# An antibody against the helix and loop of a ferric uptake regulator

The binder covers a surface made of two helical stretches, the loop between them and part of a nearby sheet, mixing aromatic side chains with polar and charged ones. It belongs to a Fur family transcriptional regulator (ferric uptake regulator) from Veillonellaceae. Every structure and outcome here reflects a computed view of the interface, and none is a laboratory measurement.

Target: MACSLEDHREYLHQHGIKSTRPRNLVWEILLTHDGILSAEEIYQTAVQQGETVNFSTIYRVLELFVEKGLVEKSFFPGTQKNVFSVCHVGHTHHLICLRCHKTVDISPCPLSDLEKQIAAKTDFQIVGHHLEIYGYCPECRKIMK

Starting antibody Fv: VH: QVQLQESGPGLVKPSETLSLTCTVSGFSISNDFIHWVRQAPGKGLEWLGVIMPGKYMFYNTPFTSRLTISVDTSKNQFSLKLSSVTAADTAVYYCAREDDDDEYHWGQGTLVTVSS VL: EIVLTQSPDFQSVTPKEKVTITCRASQSVGKGIHWYQQKPDQSPKLLIKHASELISGIPSRFSGSGSGTDFTLTINSLEAEDAATYYCQQDTILPITFGQGTKLEIK

Co-folded model of the target and the binder:
Amino acid sequence: MACSLEDHREYLHQHGIKSTRPRNLVWEILLTHDGILSAEEIYQTAVQQGETVNFSTIYRVLELFVEKGLVEKSFFPGTQKNVFSVCHVGHTHHLICLRCHKTVDISPCPLSDLEKQIAAKTDFQIVGHHLEIYGYCPECRKIMK
Amino acid sequence: QVQLQESGPGLVKPSETLSLTCTVSGFSISNDFIHWVRQAPGKGLEWLGVIMPGKYMFYNTPFTSRLTISVDTSKNQFSLKLSSVTAADTAVYYCAREDDDDEYHWGQGTLVTVSS
Amino acid sequence: EIVLTQSPDFQSVTPKEKVTITCRASQSVGKGIHWYQQKPDQSPKLLIKHASELISGIPSRFSGSGSGTDFTLTINSLEAEDAATYYCQQDTILPITFGQGTKLEIK
Repeated sequence: MACSLEDHREYLHQHGIKSTRPRNLVWEILLTHDGILSAEEIYQTAVQQGETVNFSTIYRVLELFVEKGLVEKSFFPGTQKNVFSVCHVGHTHHLICLRCHKTVDISPCPLSDLEKQIAAKTDFQIVGHHLEIYGYCPECRKIMK
Repeated sequence: QVQLQESGPGLVKPSETLSLTCTVSGFSISNDFIHWVRQAPGKGLEWLGVIMPGKYMFYNTPFTSRLTISVDTSKNQFSLKLSSVTAADTAVYYCAREDDDDEYHWGQGTLVTVSS
Repeated sequence: EIVLTQSPDFQSVTPKEKVTITCRASQSVGKGIHWYQQKPDQSPKLLIKHASELISGIPSRFSGSGSGTDFTLTINSLEAEDAATYYCQQDTILPITFGQGTKLEIK
């Protein structure tokens, strides 16, 4: 089942988000980039695509997406900036390079056994988690020695 | 009608903290950006920072150690505090609302003089 | 930080003439340039947003153009009331920055 641009716009509508040019632009940028983006990185990508949005519009759109549960907002210690990523429904496992900001999904789920233990102790039905692990990617390790 | 009105002490002694308020009306403060900008006598405009209440706050780099911008939503008031002031901080201080059409609405400004 | 450089710093102009003020950005801001008029002891007045969009209530003799790094404010037939200082502003990327200003006087 392939995801198309029209599927992405319908997905936003299903979450109560009216389609606008800046909303579609920011959403597509987030979906097409593997990993975590700052607002400045979103702006630079938009400029490279021949589009322009100002800072306030980008932050308003990102806040709408965070409010609707489509995007997670984090503070990235390496740059001391707010960064944003698409929420993966249920399970989020990111390995993040503190130098170049490369983001890798961790697969298979590293918390499966821990969640089973927690569920057994608390009688909770666990439906998801968020995991971010920070370090340096192989390429950055070569440079840093 | 959108209205912004700055108020402050007029005169502040060196090394003390400058405190200003911006009282706003005619718009919802939860979805807009409130900017602080200053202008030294005879000089150009200098952006100090911006707040989106409860969500974002950004300061211009030279001011990150001295500047605090805040909001009291119960009073529809935005506040600016600038610590350790010198004569170089003498200026007219403005608050400005940036709406969702990217139009800026400015207050009348308030002069603050830093002098012994 | 994006530096905005205006030209000229100062211009003395005869009424009814065409005036051109330029603003150059140190890097691309798309169309994220706004123009202000400021008279003595007054707050800045927004004339044009997004490089070329005239604000409601501003006389049609004002116009703006440009994209990327080079922008122009034009006053097509100068009137005495247009004597003021003019600023460009970018708000594409924080920090927000202003040009140094262009002072227009009437001969």

H: and L: mark the binder's heavy and light chains, and unprefixed residues belong to the target. Numbering runs sequentially along each chain. Each round modifies the reference, the best design so far, and is judged against it.

## CDR-L3 and the surrounding loops

Round 1 tries H:P53L/L:G30Q/L:T92A. H:P53 has no stable contact, L:G30 grazes T52, and L:T92 rests on Y43 while its backbone hydrogen-bonds to that of F55. True or false: the binder no longer binds as well as the reference.

True, it is predicted to bind far less well, and the starting design stays. The variant cannot be placed reliably on the target, so no contacts explain the loss.

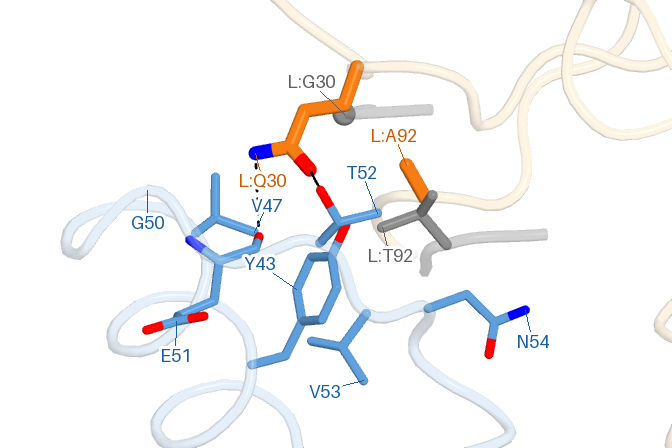
L:T92A and L:G30Q are shown near Y43 and T52, with old side chains gray, new ones orange and target residues blue. In every panel, a dashed line is a polar contact in that particular model; the description keeps to bonds found in a majority of the models.

Round 2 tries H:Y56I/H:E98Q/L:I96W. H:Y56 lies against Y59, E63, K73 and F84 and hydrogen-bonds to E63. H:E98 touches F55 and bonds to S56 and, through its backbone, R60, while L:I96 skims F55. Would this variant outcompete the reference?

No, it is expected to lose heavily and is dropped. Again no dependable placement emerges, leaving the cause open.

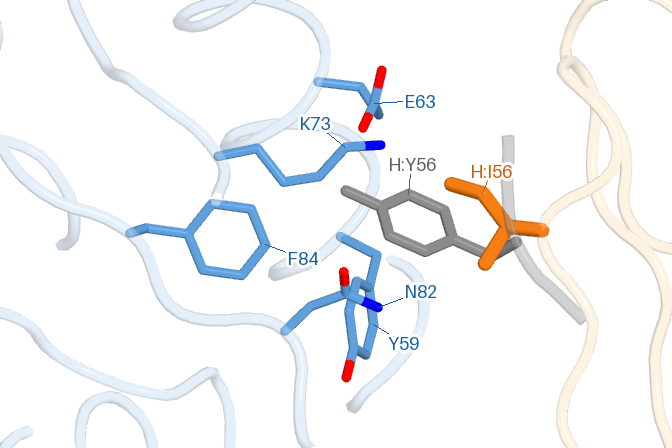
H:Y56I is laid onto the earlier design's pose beside Y59, E63, K73, N82 and F84.

Round 3 tries H:D100E/L:D91I. H:D100 leans on R60, and L:D91 touches N54 and F55, hydrogen-bonding to both. Does the pair render the binder less effective?

No, it is predicted to be more effective and becomes the reference. H:E100 still meets R60, and L:I91 keeps only the packing against N54. H:D32 loses its salt bridge to R60, so the contacts do not explain the gain. Isoleucine may avoid the cost of burying a charge, but neither substitution is tested alone.

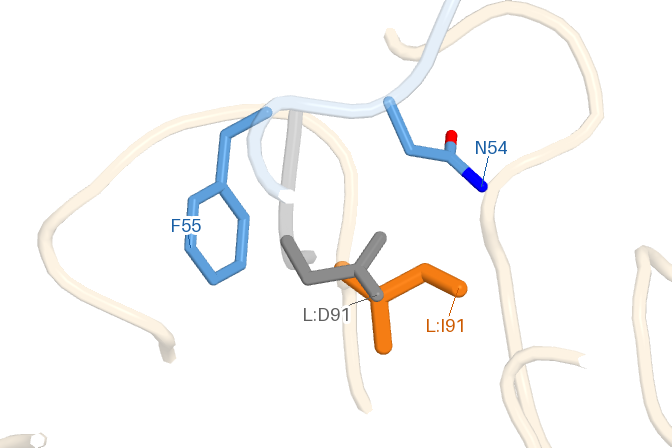
L:D91I is shown with N54 and F55.

Round 4 tries L:G30Q/L:T92A, replacing the glycine that grazes T52 and the threonine that meets Y43 and F55. What does this do to binding?

Nothing notable: predicted binding holds steady, and the reference stays. L:Q30 now packs against T52, and L:A92 preserves both contacts, the bond to F55 needing only backbone. This casts suspicion on H:P53L in round 1, although the reference has since changed.

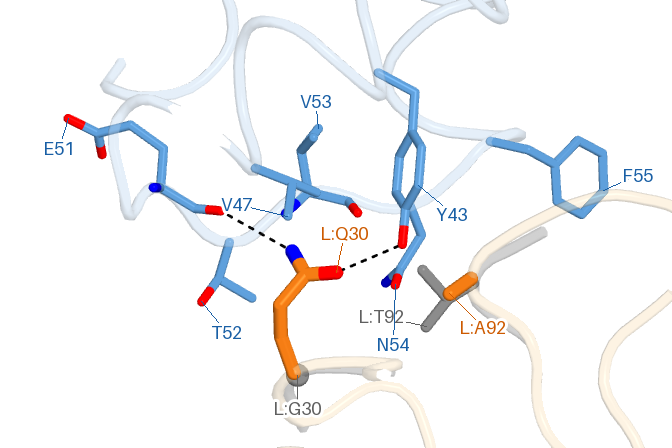
L:T92A and L:G30Q are shown with Y43, V47 and the stretch from E51 to F55.

## Around the target's N54 to E63

Round 5 tries H:F58Y/H:E98Q. H:F58 sits against Y59, and H:E98 bonds to S56 and R60. True or false: the variant binds less well than the reference.

True, computed binding is weaker, and neither change is kept. H:Y58 has no lasting contact, H:Q98 retains both bonds, and H:Y56 trades E63 and K73 for F55. The lost negative charge near R60 may matter, as may the added hydroxyl.

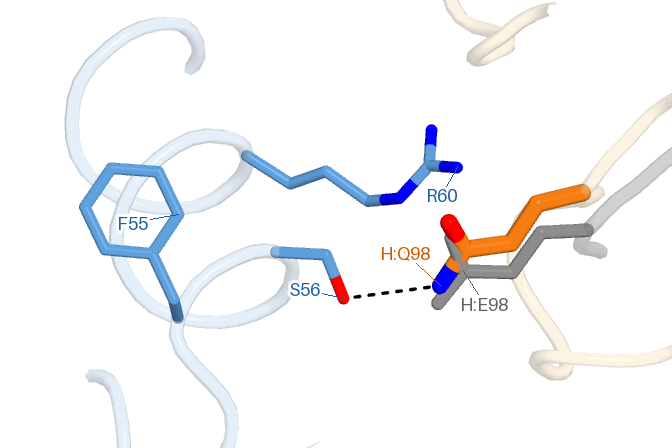
H:E98Q is shown with F55, S56 and R60.

Round 6 tries H:M52L/L:G32Y/L:I93P. H:M52 only brushes R60, L:G32 hardly reaches N54, and L:I93 rests on Y43. Would this variant outcompete the reference?

Plausibly not; they are modelled as evenly matched, so the reference stands. H:L52 meets Y59, L:Y32 spreads over T52, V53 and N54, and L:P93 stays on Y43. H:Y56 exchanges E63 and K73 for a bond to E40. Gains and losses may cancel.

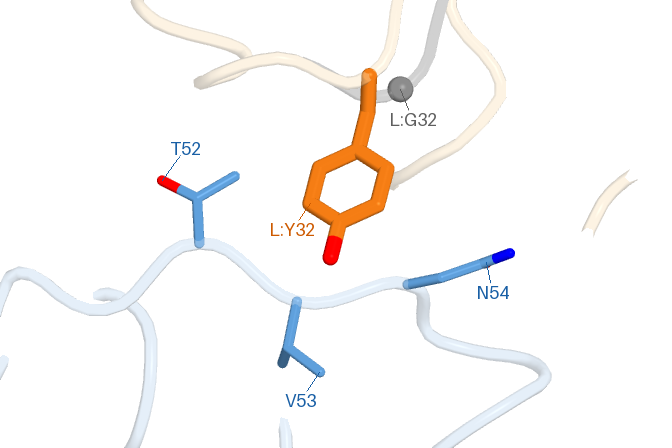
L:G32Y is shown with T52, V53 and N54.

Round 7 tries H:N31E/L:I91Q. The backbone of H:N31 bonds to R60, and L:I91 lies against N54. Do these substitutions make the binder less effective?

Yes, far less effective in the prediction, and both are discarded. H:E31 keeps the backbone bond and L:Q91 adds a hydrogen bond to N54, but the binder shifts. L:T92 loses its bond to F55, and H:Y56 leaves K73 and F84. Together with round 3, this suggests that position L:91 prefers a nonpolar side chain, though H:N31E may share the blame.

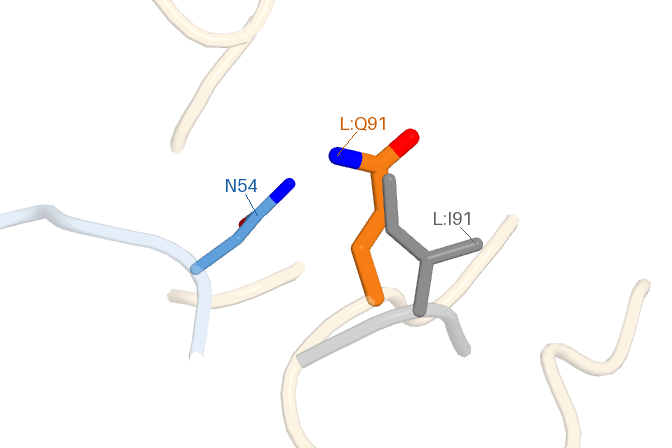
L:I91Q is shown with N54.

Round 8 tries H:N31S/H:Y56E/H:D102H. H:N31 bonds to R60 and H:D102 to N54, while H:Y56 spans Y59, E63, K73, N82 and F84. What happens to binding?

It is predicted to weaken, so the reference is unchanged. H:S31 keeps the backbone bond and H:H102 adds bonds to S56 and T57, but H:E56 contacts only Y59. Glutamate may be a poor replacement for a broad ring beside acidic E63, although its effect is not isolated.

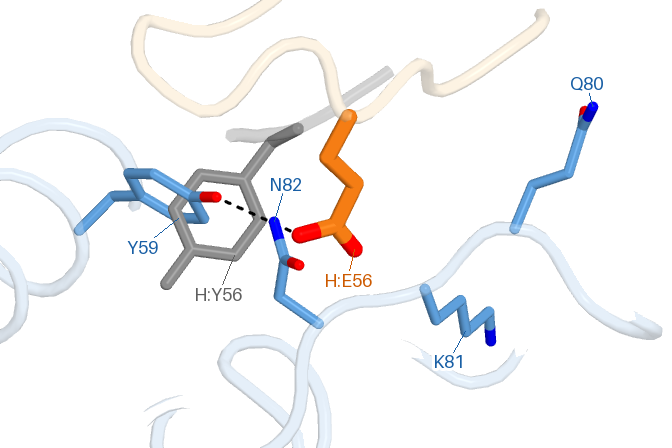
H:Y56E is shown with Y59, Q80, K81 and N82, with the old binder laid onto the new pose.

## The target's loop and nearby aromatic residues

Round 9 tries L:G30Q/L:G32Y/L:I93P. The glycines scarcely reach T52 and N54, and L:I93 contacts Y43. True or false: the binder no longer matches the reference.

False; it is predicted to bind better and becomes the new reference. L:Q30 packs against T52 and bonds to the backbone of E51. L:Y32 covers T52 through N54 and bonds to the backbones of V53 and N54, while L:P93 remains on Y43. The binder shifts, bringing H:F33 and H:M52 onto Y59 and taking H:Y56 off E63 and K73.

The larger side chains probably help by reaching exposed loop backbone that glycine cannot. Each substitution has already appeared in a neutral round, so the benefit seems to depend on the combination.

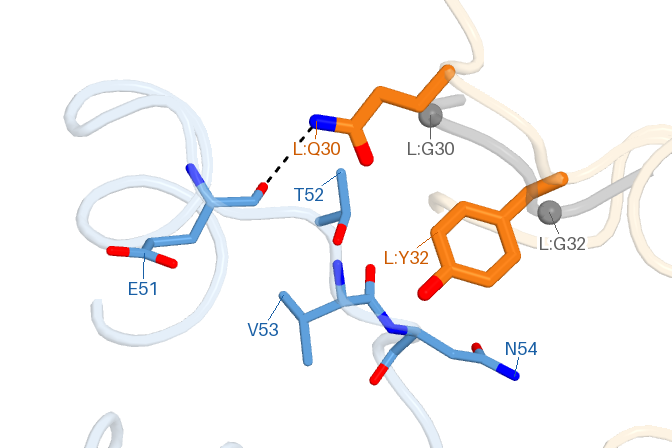
L:G32Y and L:G30Q are shown with E51, T52, V53 and N54.

Round 10 tries H:M52L/L:L94A. H:M52 rests on Y59, and L:L94 on F55. Would this variant outcompete the reference?

No, it is expected to lose by a wide margin and is set aside. H:L52 only grazes Y59, and L:A94 makes no stable contact. Since H:M52L appears in neutral round 6, the likelier cause is lost hydrophobic packing on F55.

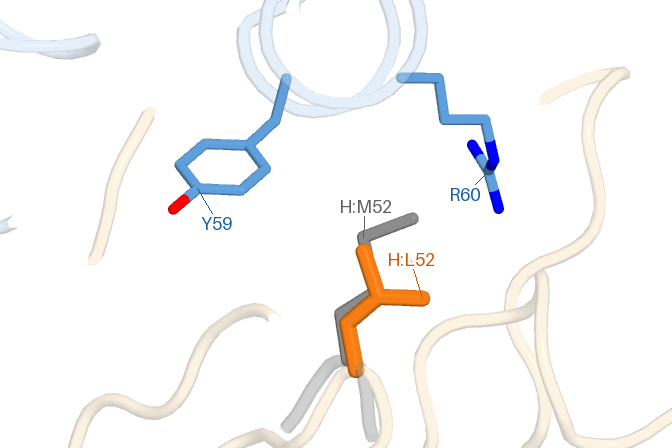
H:M52L is shown with Y59 and R60.

Round 11 tries H:E100R/L:T92I/L:L94F. H:E100 meets R60, L:T92 touches N54 and bonds to Y43 and the F55 backbone, and L:L94 lies against F55. Does this set render the binder less effective?

Yes, modelled binding falls sharply, and the reference stays. H:R100 still meets R60 and L:F94 still meets F55, while L:I92 touches Y43 without a hydrogen bond. That missing bond, repulsion between the arginines and crowding by the larger ring are all possible causes.

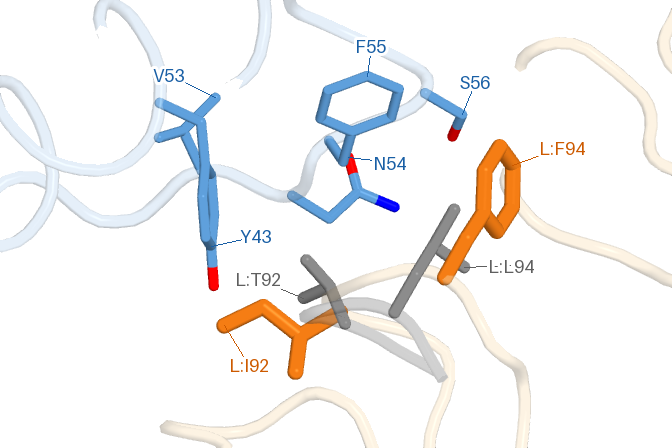
L:T92I and L:L94F are shown with Y43 and the stretch from V53 to S56.

Round 12 tries H:F58I/L:K31I. Neither old residue has a lasting target contact in the reference. What does the pair do to binding?

Predicted binding is about the same, and the pair is not adopted. H:I58 brushes E40 and L:I31 packs against T52. These positions are probably too peripheral for such contacts to add much.

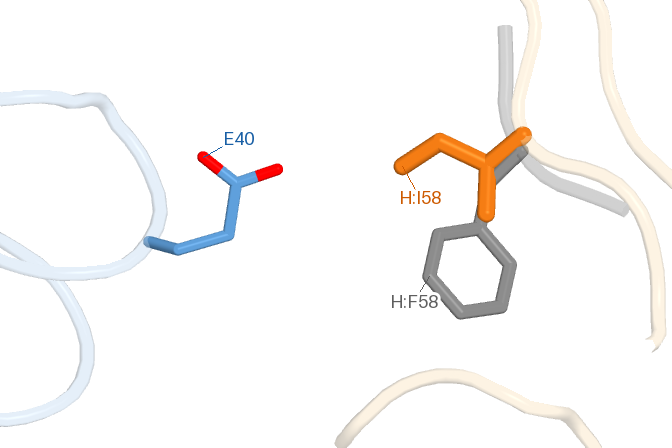
H:F58I is shown with E40.

Round 13 tries H:P53L/L:T92A. H:P53 has no regular partner, while L:T92 engages Y43, N54 and F55. True or false: the variant falls short of the reference.

True, it is computed to bind less well and is dropped. H:L53 reaches E63, but nearby H:K55 loses its backbone bonds to Y59 and N82. L:A92 keeps only the backbone bond to F55. Proline may hold CDR-H2 in a useful shape, which also fits round 1. Alanine may also cost more than in round 4, because it now removes a hydrogen bond to Y43.

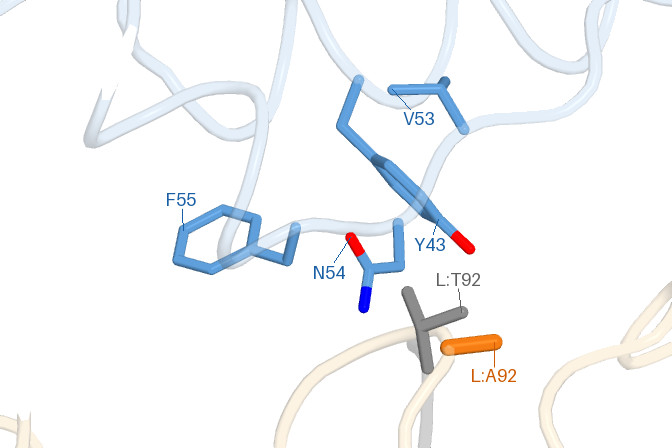
L:T92A is shown with Y43, V53, N54 and F55.

Round 14 tries L:T92A/L:L94A, replacing the threonine that engages Y43, N54 and F55 and the leucine against F55. Would this variant outcompete the reference?

No, it is predicted to lose badly, and the reference holds. L:A92 again retains only its backbone bond, and L:A94 loses F55. Both rounds containing L:L94A show large losses, which points to the leucine's packing without isolating it.

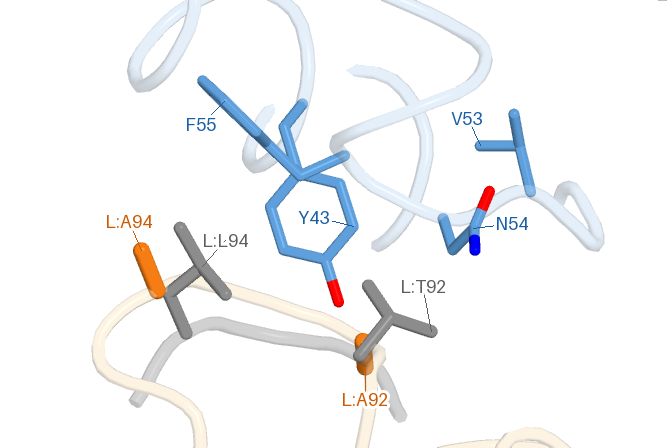
L:T92A and L:L94A are shown with Y43, V53, N54 and F55.

## The whole interface

The best design comes from round 9 and carries H:D100E/L:G30Q/L:G32Y/L:D91I/L:I93P. It is predicted to bind far better than the start, with moderate confidence in the modelled interface.

Final design: VH: QVQLQESGPGLVKPSETLSLTCTVSGFSISNDFIHWVRQAPGKGLEWLGVIMPGKYMFYNTPFTSRLTISVDTSKNQFSLKLSSVTAADTAVYYCAREDEDDEYHWGQGTLVTVSS VL: EIVLTQSPDFQSVTPKEKVTITCRASQSVQKYIHWYQQKPDQSPKLLIKHASELISGIPSRFSGSGSGTDFTLTINSLEAEDAATYYCQQITPLPITFGQGTKLEIK

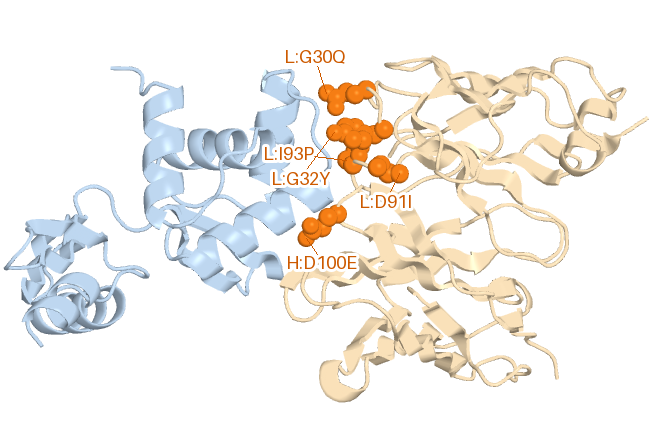
The final complex is shown with the target pale blue, the binder pale orange and side chains that differ from the start as orange spheres.

On the light chain, the predictions favor side chains that can both cover the E51–N54 loop and bond to its backbone: L:Q30 and L:Y32, introduced together with L:P93. They also favor leucine at L:94 against F55, a nonpolar residue at L:91 and, in the final pose, threonine at L:92 for its bond to Y43.

On the heavy chain, they favor an aromatic H:Y56 beside Y59, acidic H:E98 and H:E100 near R60, and proline at H:53. H:F33 and H:M52 complete the packing around Y59.

They argue against shrinking or enlarging L:L94, placing a positive charge beside R60, removing the ring of H:Y56 or making L:91 polar. Because substitutions always come in groups, each of these preferences remains an inference.